# Mutating a nanobody against BamD

The target was outer membrane protein assembly factor BamD from Eubacteriales, possibly a single domain of it: MICDELFNKACEEKINGNLERAYELFSEIVFYYPGTEYAIFANEEMTALSAMNSEYLDVMYEQSIA

The starting nanobody, numbered sequentially along its chain, was: QVQLQESGGGLVQAGGSLRLSCAASGNTSRILITGWYRQAPGKERELVASITSKGKLHYADSVKGRFTISRDNAKNTVYLQMNSLKPEDTAVYYCAALSSPPSGSGRRNGENPIYWGQGTQVTVSS

Modelled complex:
């Protein structure tokens, strides 16, 4: 899968308010495409999302599975 | 603050199997993705397989159907079961882990977010 397409999808999920999904996609970019500019931007996005409410994101994910 | 220790590499004949282990220690509660990269001489390092904290799996096309990644949370250990090995699988295999940023503090400027093990050699003879 092309890195820029994955990054654009992560940004769309963030804009649409799907923050847990956006966080997950950004983490995949960081891990799958290390050393790219997209990975740097994705890491910055992860940091921002984590600072907002990491406990909220974790709770939302667990509730959606159950 | 996360340490990764690989084991299980070695020499095996084509068609054989090996199981690699990656034991994690330190701040393991923040690990989001653990996986395996490999690097053959003269080639770039490539992603082989990964597993997320939520159980999502990913495999490189070259290993699908032959390799299986799994996790034992009680042991903080991720495994790579490698079956039907080919000489093309010969490489140093590295365990890698991505941890989440600490809440409210972020990562240090310039810090690489991925932790790497020392690597384990896998050699597949024809």
């Amino acid at each position: 899968m092309i890195c820029d397409e994955l990054f654009n999808k992560a940004c769309e999920e963030k804009i649409n308010g799907n923050l847990e999904r956006a966080y997950e996609l950004f983490s995949e970019i960081v891990f799958y495409y290390p050393g790219t500019e997209y990975a740097i931007f994705a890491n910055e996005e992860m940091t921002a999302l984590s600072a907002m409410n990491s406990e909220y994101l974790d709770v939302m994910y667990e509730q959606s599975i159950a | 603050q996360v340490q990764l220790q690989e084991s299980g590499g070695g020499l095996v004949q084509a068609g054989g199997s090996l199981r690699l282990s990656c034991a994690a220690s330190g701040n393991t509660s923040r690990i989001l993705i653990t996986g395996w990269y490999r690097q053959a001489p003269g080639k770039e390092r490539e992603l082989v397989a990964s597993i997320t904290s939520k159980g999502k799996l990913h495999y490189a096309d070259s290993v699908k159907g032959r390799f299986t990644i799994s996790r034992d949370n009680a042991k903080n250990t991720v495994y790579l079961q490698m079956n039907s090995l080919k000489p093309e699988d010969t490489a140093v295999y590295y365990c890698a882990a991505l941890s989440s940023p600490p809440s409210g503090s972020g990562r240090r400027n310039g810090e690489n977010p991925i932790y790497w093990g020392q690597g384990t050699q896998v050699t597949v003879s024809s």

All structures and binding effects described here came from computation, and none was measured.

## L98Q

L98Q was predicted to weaken binding severely. In the starting design, which was the first incumbent, Leu98 of CDR3 rested against the target's Ser27, Val30 and Phe31. With glutamine there, the complex could not be modelled reliably. A polar amide was probably a poor substitute for leucine on this largely hydrophobic patch.

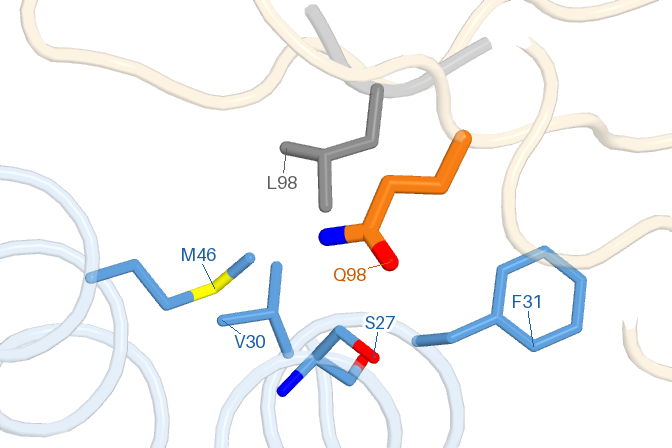
L98Q, with the old side chain in gray, the new one in orange and target residues Ser27, Val30, Phe31 and Met46 in blue. Throughout, dashed lines are the polar contacts of just the one model drawn; the text follows the consensus of the predictions, so the two can differ.

## L32R + G35S + A96K + P113E

Adding L32R + G35S + A96K + P113E to the binder was expected to make binding much weaker. In CDR1, Leu32 had lain against target Tyr23, and Gly35 had grazed target Phe31. In CDR3, Ala96 had contacted the same Phe31, and Pro113 had met target Asn43. The candidate had no dependable docking position. Placing charges at formerly nonpolar contacts may have been costly, but no single mutation could be blamed.

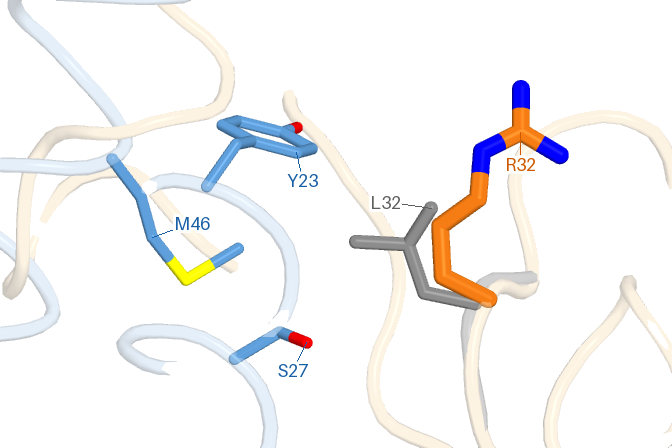
L32R near target Tyr23, Ser27 and Met46, with the candidate laid onto the incumbent's pose.

## L32Y

There was reason to expect that L32Y would make binding weaker. Tyrosine kept the leucine's contact with target Tyr23 and also reached target Glu24, Ser27 and Tyr61, while binder Glu111 gained a backbone hydrogen bond to target Asn43. These additions did not explain the decline, a reminder that a larger footprint need not mean a better fit.

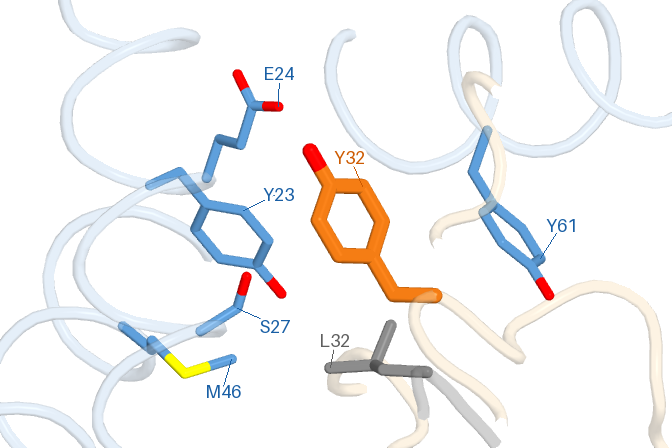
L32Y among target Tyr23, Glu24, Ser27, Met46 and Tyr61.

## T34N

With T34N made, the binder was predicted to grip the target about as tightly as the incumbent did. Threonine and asparagine at this CDR1 position both only brushed target Phe31, so exchanging one small polar residue for another probably mattered little. Binder Lys56 gained packing against target Glu28, but Thr34 stayed.

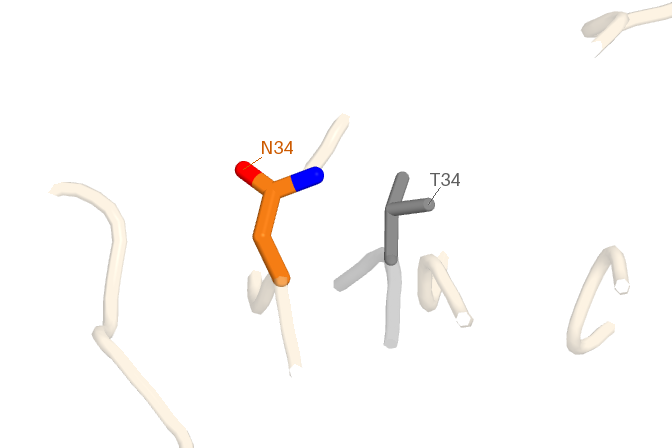
T34N, with no target residue close enough to be drawn.

## I114Y

I114Y made binding no different in the prediction. Ile114 of CDR3 had contacted target Val30. Tyrosine also covered target Phe31 and Pro34 and hydrogen-bonded to the Phe31 backbone.

The binder shifted, so that its Tyr37 and Ser50 formed hydrogen bonds with target Tyr32 and its Lys56 leaned on target Glu28. However, binder Pro101 came away from target Met46 and Ser50. Gains and losses may have cancelled, and the mutation was not kept.

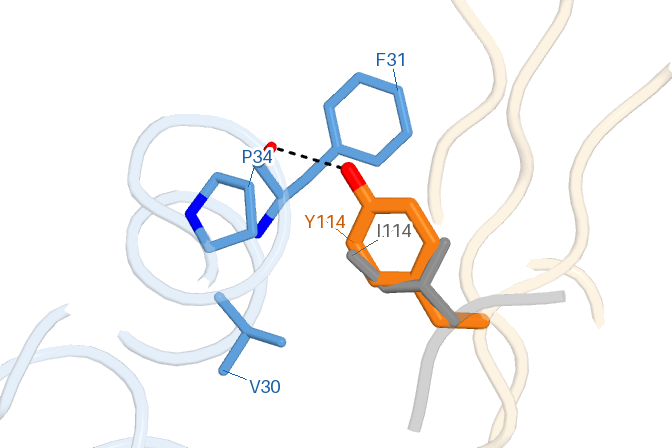
I114Y beside target Val30, Phe31 and Pro34.

## S50R

Variant S50R was classed as affinity-lowering in the prediction. The binder's Ser50, in CDR2, had sat against target Phe31. Arginine kept that contact, formed a salt bridge with target Glu28, and both packed and hydrogen-bonded with target Tyr32.

The pose moved, however. Binder Lys56 traded its salt bridge with target Glu28 for one with Glu24, and binder Pro101 left target Met46 and Ser50. New hydrogen bonds from CDR3 to target Tyr23 and Asn43 apparently did not compensate. The long side chain may have disturbed more than it added.

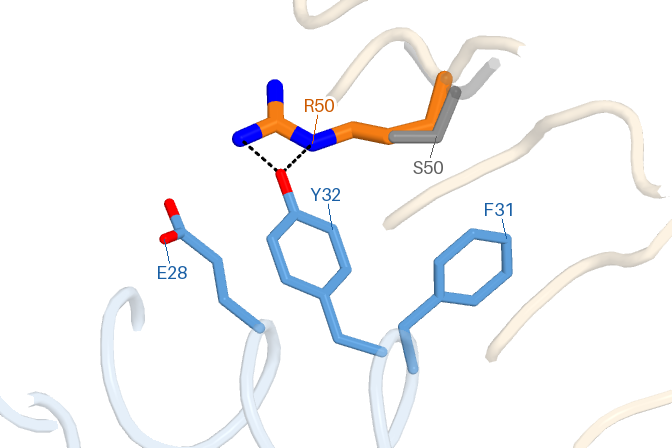
S50R with target Glu28, Phe31 and Tyr32.

## G110P

G110P was predicted to improve binding. Gly110 of CDR3 had made no lasting contact, and proline only skimmed target Asn43. Elsewhere, binder Lys56 settled against target Glu28 and binder Pro101 lost touch with target Ser50.

Such small changes hardly accounted for the gain. Glycine leaves a backbone flexible whereas proline restricts it, so the mutation may have steadied the loop in a useful shape. This candidate became the incumbent.

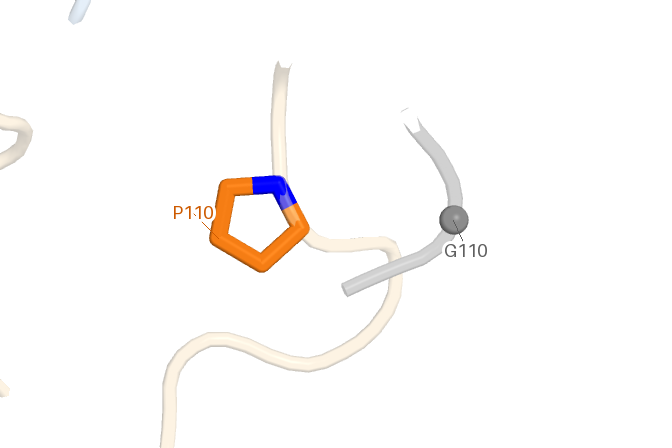
G110P, with the old binder laid onto the new pose and no target residue close enough to be drawn.

## G35W + K56R + P101W + G106L

Adding G35W + K56R + P101W + G106L was expected to leave binding far weaker. In the incumbent, Gly35 lay at the edge of target Phe31, Lys56 paired with target Glu28 despite the nearby positive charge of target Arg21, and Pro101 touched target Met46. Gly106 of CDR3 had no regular partner.

No credible arrangement of the complex emerged. Every mutation added bulk, so crowding was a plausible cause, although the individual effects could not be separated.

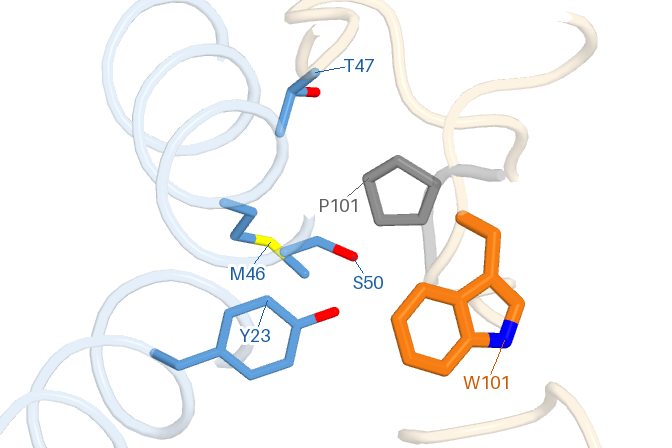
P101W near target Tyr23, Met46, Thr47 and Ser50, with the candidate laid onto the incumbent's pose.

## I33F + S50L + P101Y + P113S

There were grounds to expect much weaker binding from I33F + S50L + P101Y + P113S. Ile33 of CDR1 had nestled against target Ser27, Glu28 and Phe31, with binder Ser50 also on Phe31. Binder Pro101 had contacted target Met46, while Pro113 no longer had a stable contact.

The candidate's placement on the target was uncertain. Enlarging both neighbours of target Phe31 might have overfilled that site, but the loss of the CDR3 prolines could also have contributed.

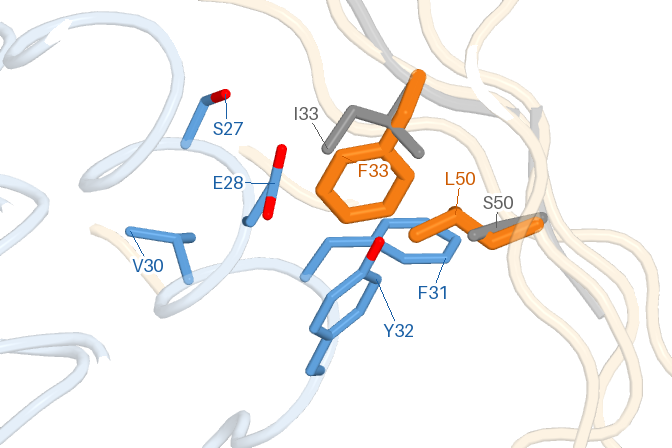
I33F and S50L near target Ser27, Glu28, Val30, Phe31 and Tyr32, with the candidate laid onto the incumbent's pose.

## I114W

Once I114W was made, the modelled binder gripped the target more loosely than the incumbent did. Binder Ile114 had by now only light contact with target Val30, Phe31 and Pro34, and tryptophan pressed more fully on Val30 and Phe31. The contacts offered no clear reason for the loss. Since tyrosine had been neutral in the earlier background, an aromatic ring was tolerable here, but the larger indole may have been awkward to accommodate.

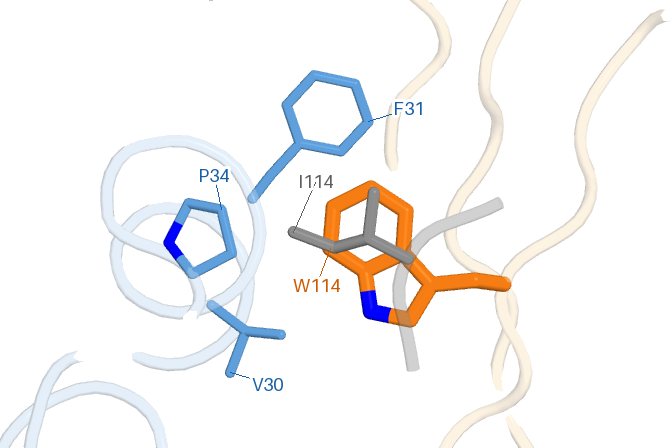
I114W beside target Val30, Phe31 and Pro34.

## L98T

L98T made predicted binding much weaker. The binder's Leu98 had still been covering target Ser27, Val30 and Phe31, and with threonine no trustworthy complex was obtained. Threonine is shorter and carries a hydroxyl, so it probably could not supply the same nonpolar surface.

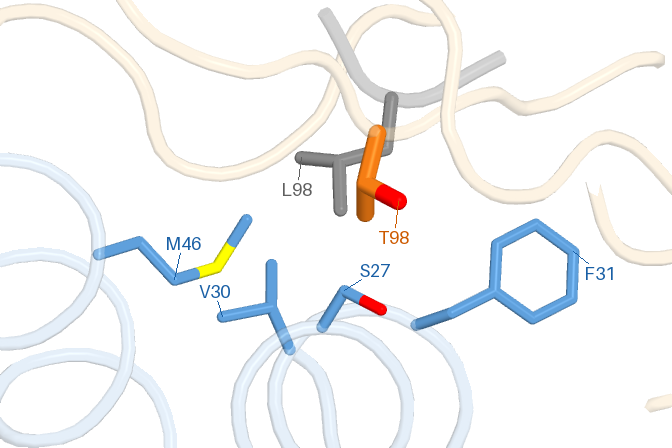
L98T facing target Ser27, Val30, Phe31 and Met46.

## L98E

Variant L98E was computed to be strongly affinity-lowering. Glutamate also left the binding geometry unresolved, in place of leucine's contacts with target Ser27, Val30 and Phe31. Burying a carboxylate is costly because it must shed water. Together with glutamine and threonine, this result suggested that binder position 98 needed a hydrophobic side chain.

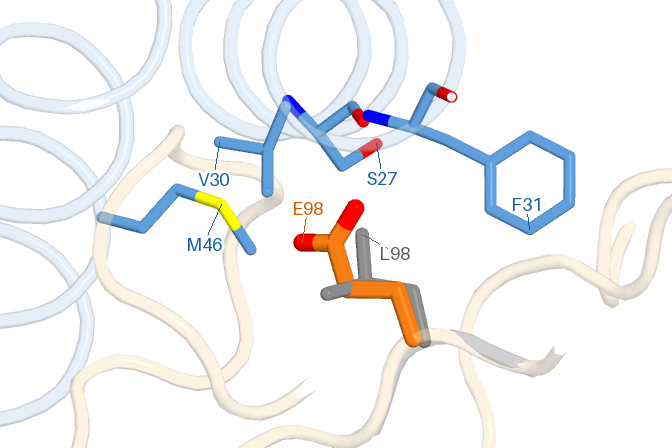
L98E near target Ser27, Val30, Phe31 and Met46, with the candidate laid onto the incumbent's pose.

## N112F

N112F improved binding in the prediction. Asn112 of CDR3 had had no consistent partner. In a shifted pose, phenylalanine lay against target Tyr23, Asn43 and Met46, and its backbone hydrogen-bonded to Asn43. An aromatic ring suits tyrosine and methionine neighbours, so the mutation probably turned an idle position into a hydrophobic anchor. The candidate, carrying G110P + N112F, became the incumbent.

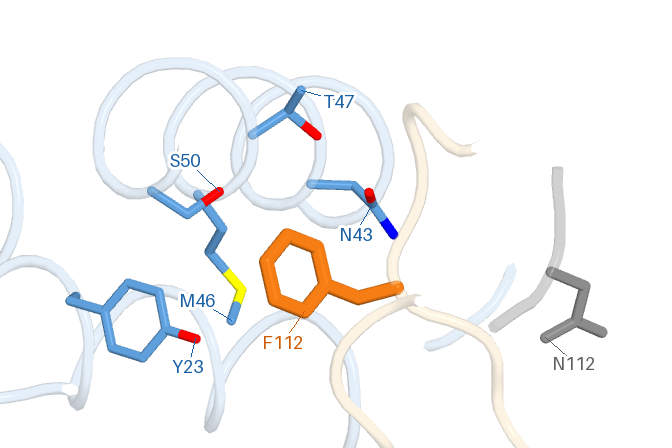
N112F with target Tyr23, Asn43, Met46, Thr47 and Ser50, the old binder laid onto the new pose.

## S50T

Adding S50T to the binder was expected to make binding far weaker. Threonine kept the serine's contact with target Phe31 and added packing and a hydrogen bond with target Tyr32. Meanwhile, binder Ile114 moved from target Val30 to Phe31, and binder Pro110 lost a backbone hydrogen bond to target Thr47.

The size of the penalty was not obvious from these changes. As with arginine, though, a residue larger than serine disturbed contacts elsewhere, suggesting that there was little spare room.

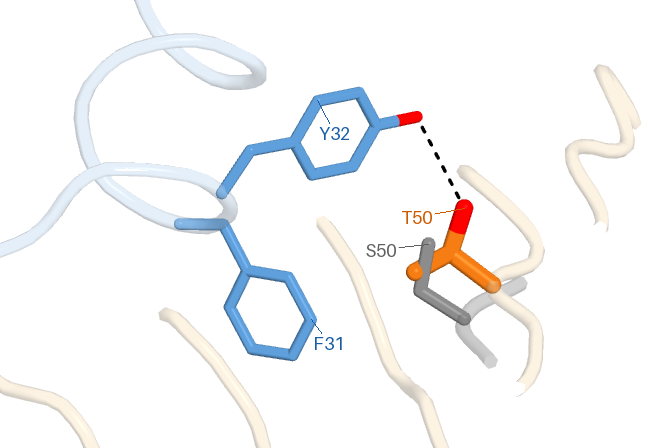
S50T beside target Phe31 and Tyr32.

## S53A + S100P + P101R + E111R

There was reason to expect stronger binding from S53A + S100P + P101R + E111R. Ser53 of CDR2 had lacked a steady contact, whereas alanine rested on target Tyr61 and formed a backbone-to-backbone hydrogen bond with target Glu62. In CDR3, Ser100 had grazed target Gln63, and proline now sat on target Leu57. Neither proline nor arginine at position 101 engaged the target steadily. Binder Glu111 had only brushed target Asn43, while arginine made a backbone hydrogen bond to it and lay along target Thr47 and Leu57.

The pose shifted, bringing in CDR1: binder Thr28 hydrogen-bonded to target Tyr61, and binder Arg30 engaged target Leu57. The binder's Pro110 lost its bond to target Thr47, and its Ile114 left target Val30.

Engaging the target's C-terminal stretch may have driven the gain, and added positive charge may have suited this acidic protein. No mutation could be credited alone, and all were carried into the new incumbent.

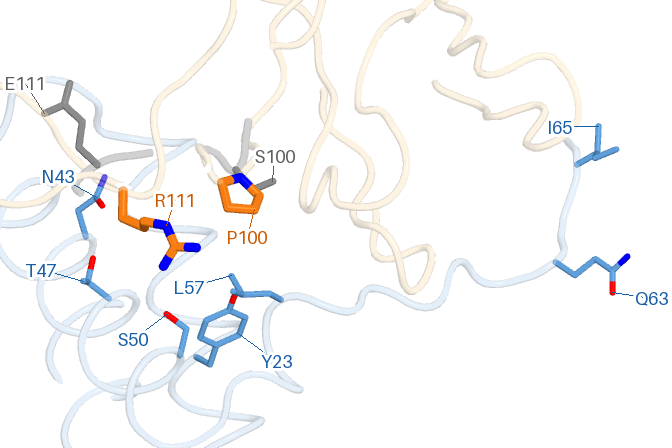
E111R and S100P with target Tyr23, Asn43, Thr47, Ser50, Leu57, Gln63 and Ile65.

## F112G

With F112G made, the binder was predicted to hold the target far more loosely than the incumbent did. Binder Phe112 had contacted target Tyr23, Asn43, Met46 and Leu57, whereas glycine scarcely reached Val30 and Asn43. The pose changed, and binder Thr28 and Arg30 lost their hydrogen bonds to target Tyr61 and Leu57, along with Arg30's salt bridge to target Asp58. The ring thus seemed to support the wider interface, and it was retained.

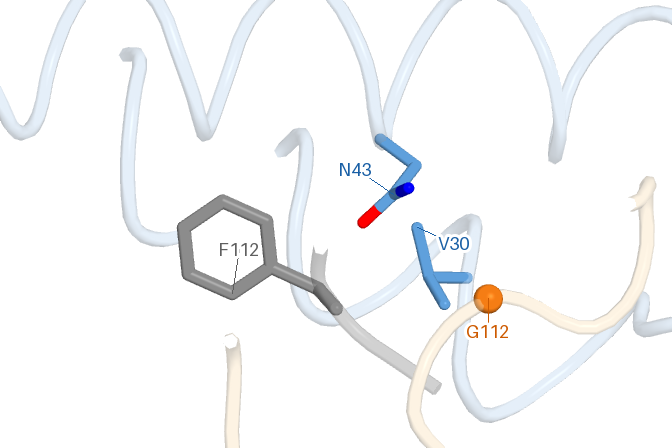
F112G near target Val30 and Asn43, with the old binder laid onto the new pose.

## What the predictions favored

The best design carried S53A + S100P + P101R + G110P + E111R + N112F. It was predicted to bind far better than the starting nanobody, with a confidently modelled interface.

Its sequence was: QVQLQESGGGLVQAGGSLRLSCAASGNTSRILITGWYRQAPGKERELVASITAKGKLHYADSVKGRFTISRDNAKNTVYLQMNSLKPEDTAVYYCAALSPRPSGSGRRNPRFPIYWGQGTQVTVSS

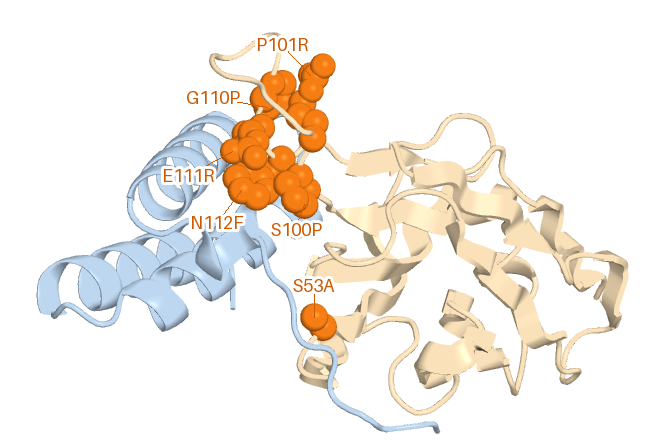
The final complex, with the target in pale blue, the binder in pale orange and side chains that differ from the start as orange spheres.

The predictions favored close, mostly nonpolar packing around target Phe31, supplied by binder Ile33, Tyr37, Leu47, Ser50, Ala96, Leu98 and Ile114. Within that group, position 98 called for a hydrophobic residue such as leucine, and position 50 for one as small as serine. A second anchor was an aromatic ring at binder position 112, against target Tyr23, Met46 and Leu57. Proline at position 110 helped, perhaps by stiffening CDR3.

Around this core, the best model paired positive binder residues with target acids: Lys54 with Glu20 and Glu24, Lys56 with Glu28, Arg107 with Glu37, and Arg30 with Asp58. It also held the target's stretch from Leu57 to Glu62 through backbone hydrogen bonds and packing from binder Ala53, Pro100 and Arg111, although these features were not tested individually.

The predictions disfavored polar or charged residues at binder position 98, larger ones at 50, tyrosine at 32, tryptophan at 114 and loss of the ring at 112. Enlarging residues that already touched the target often added contacts without improving predicted binding, whereas the gains came from positions that had been making little or no contact.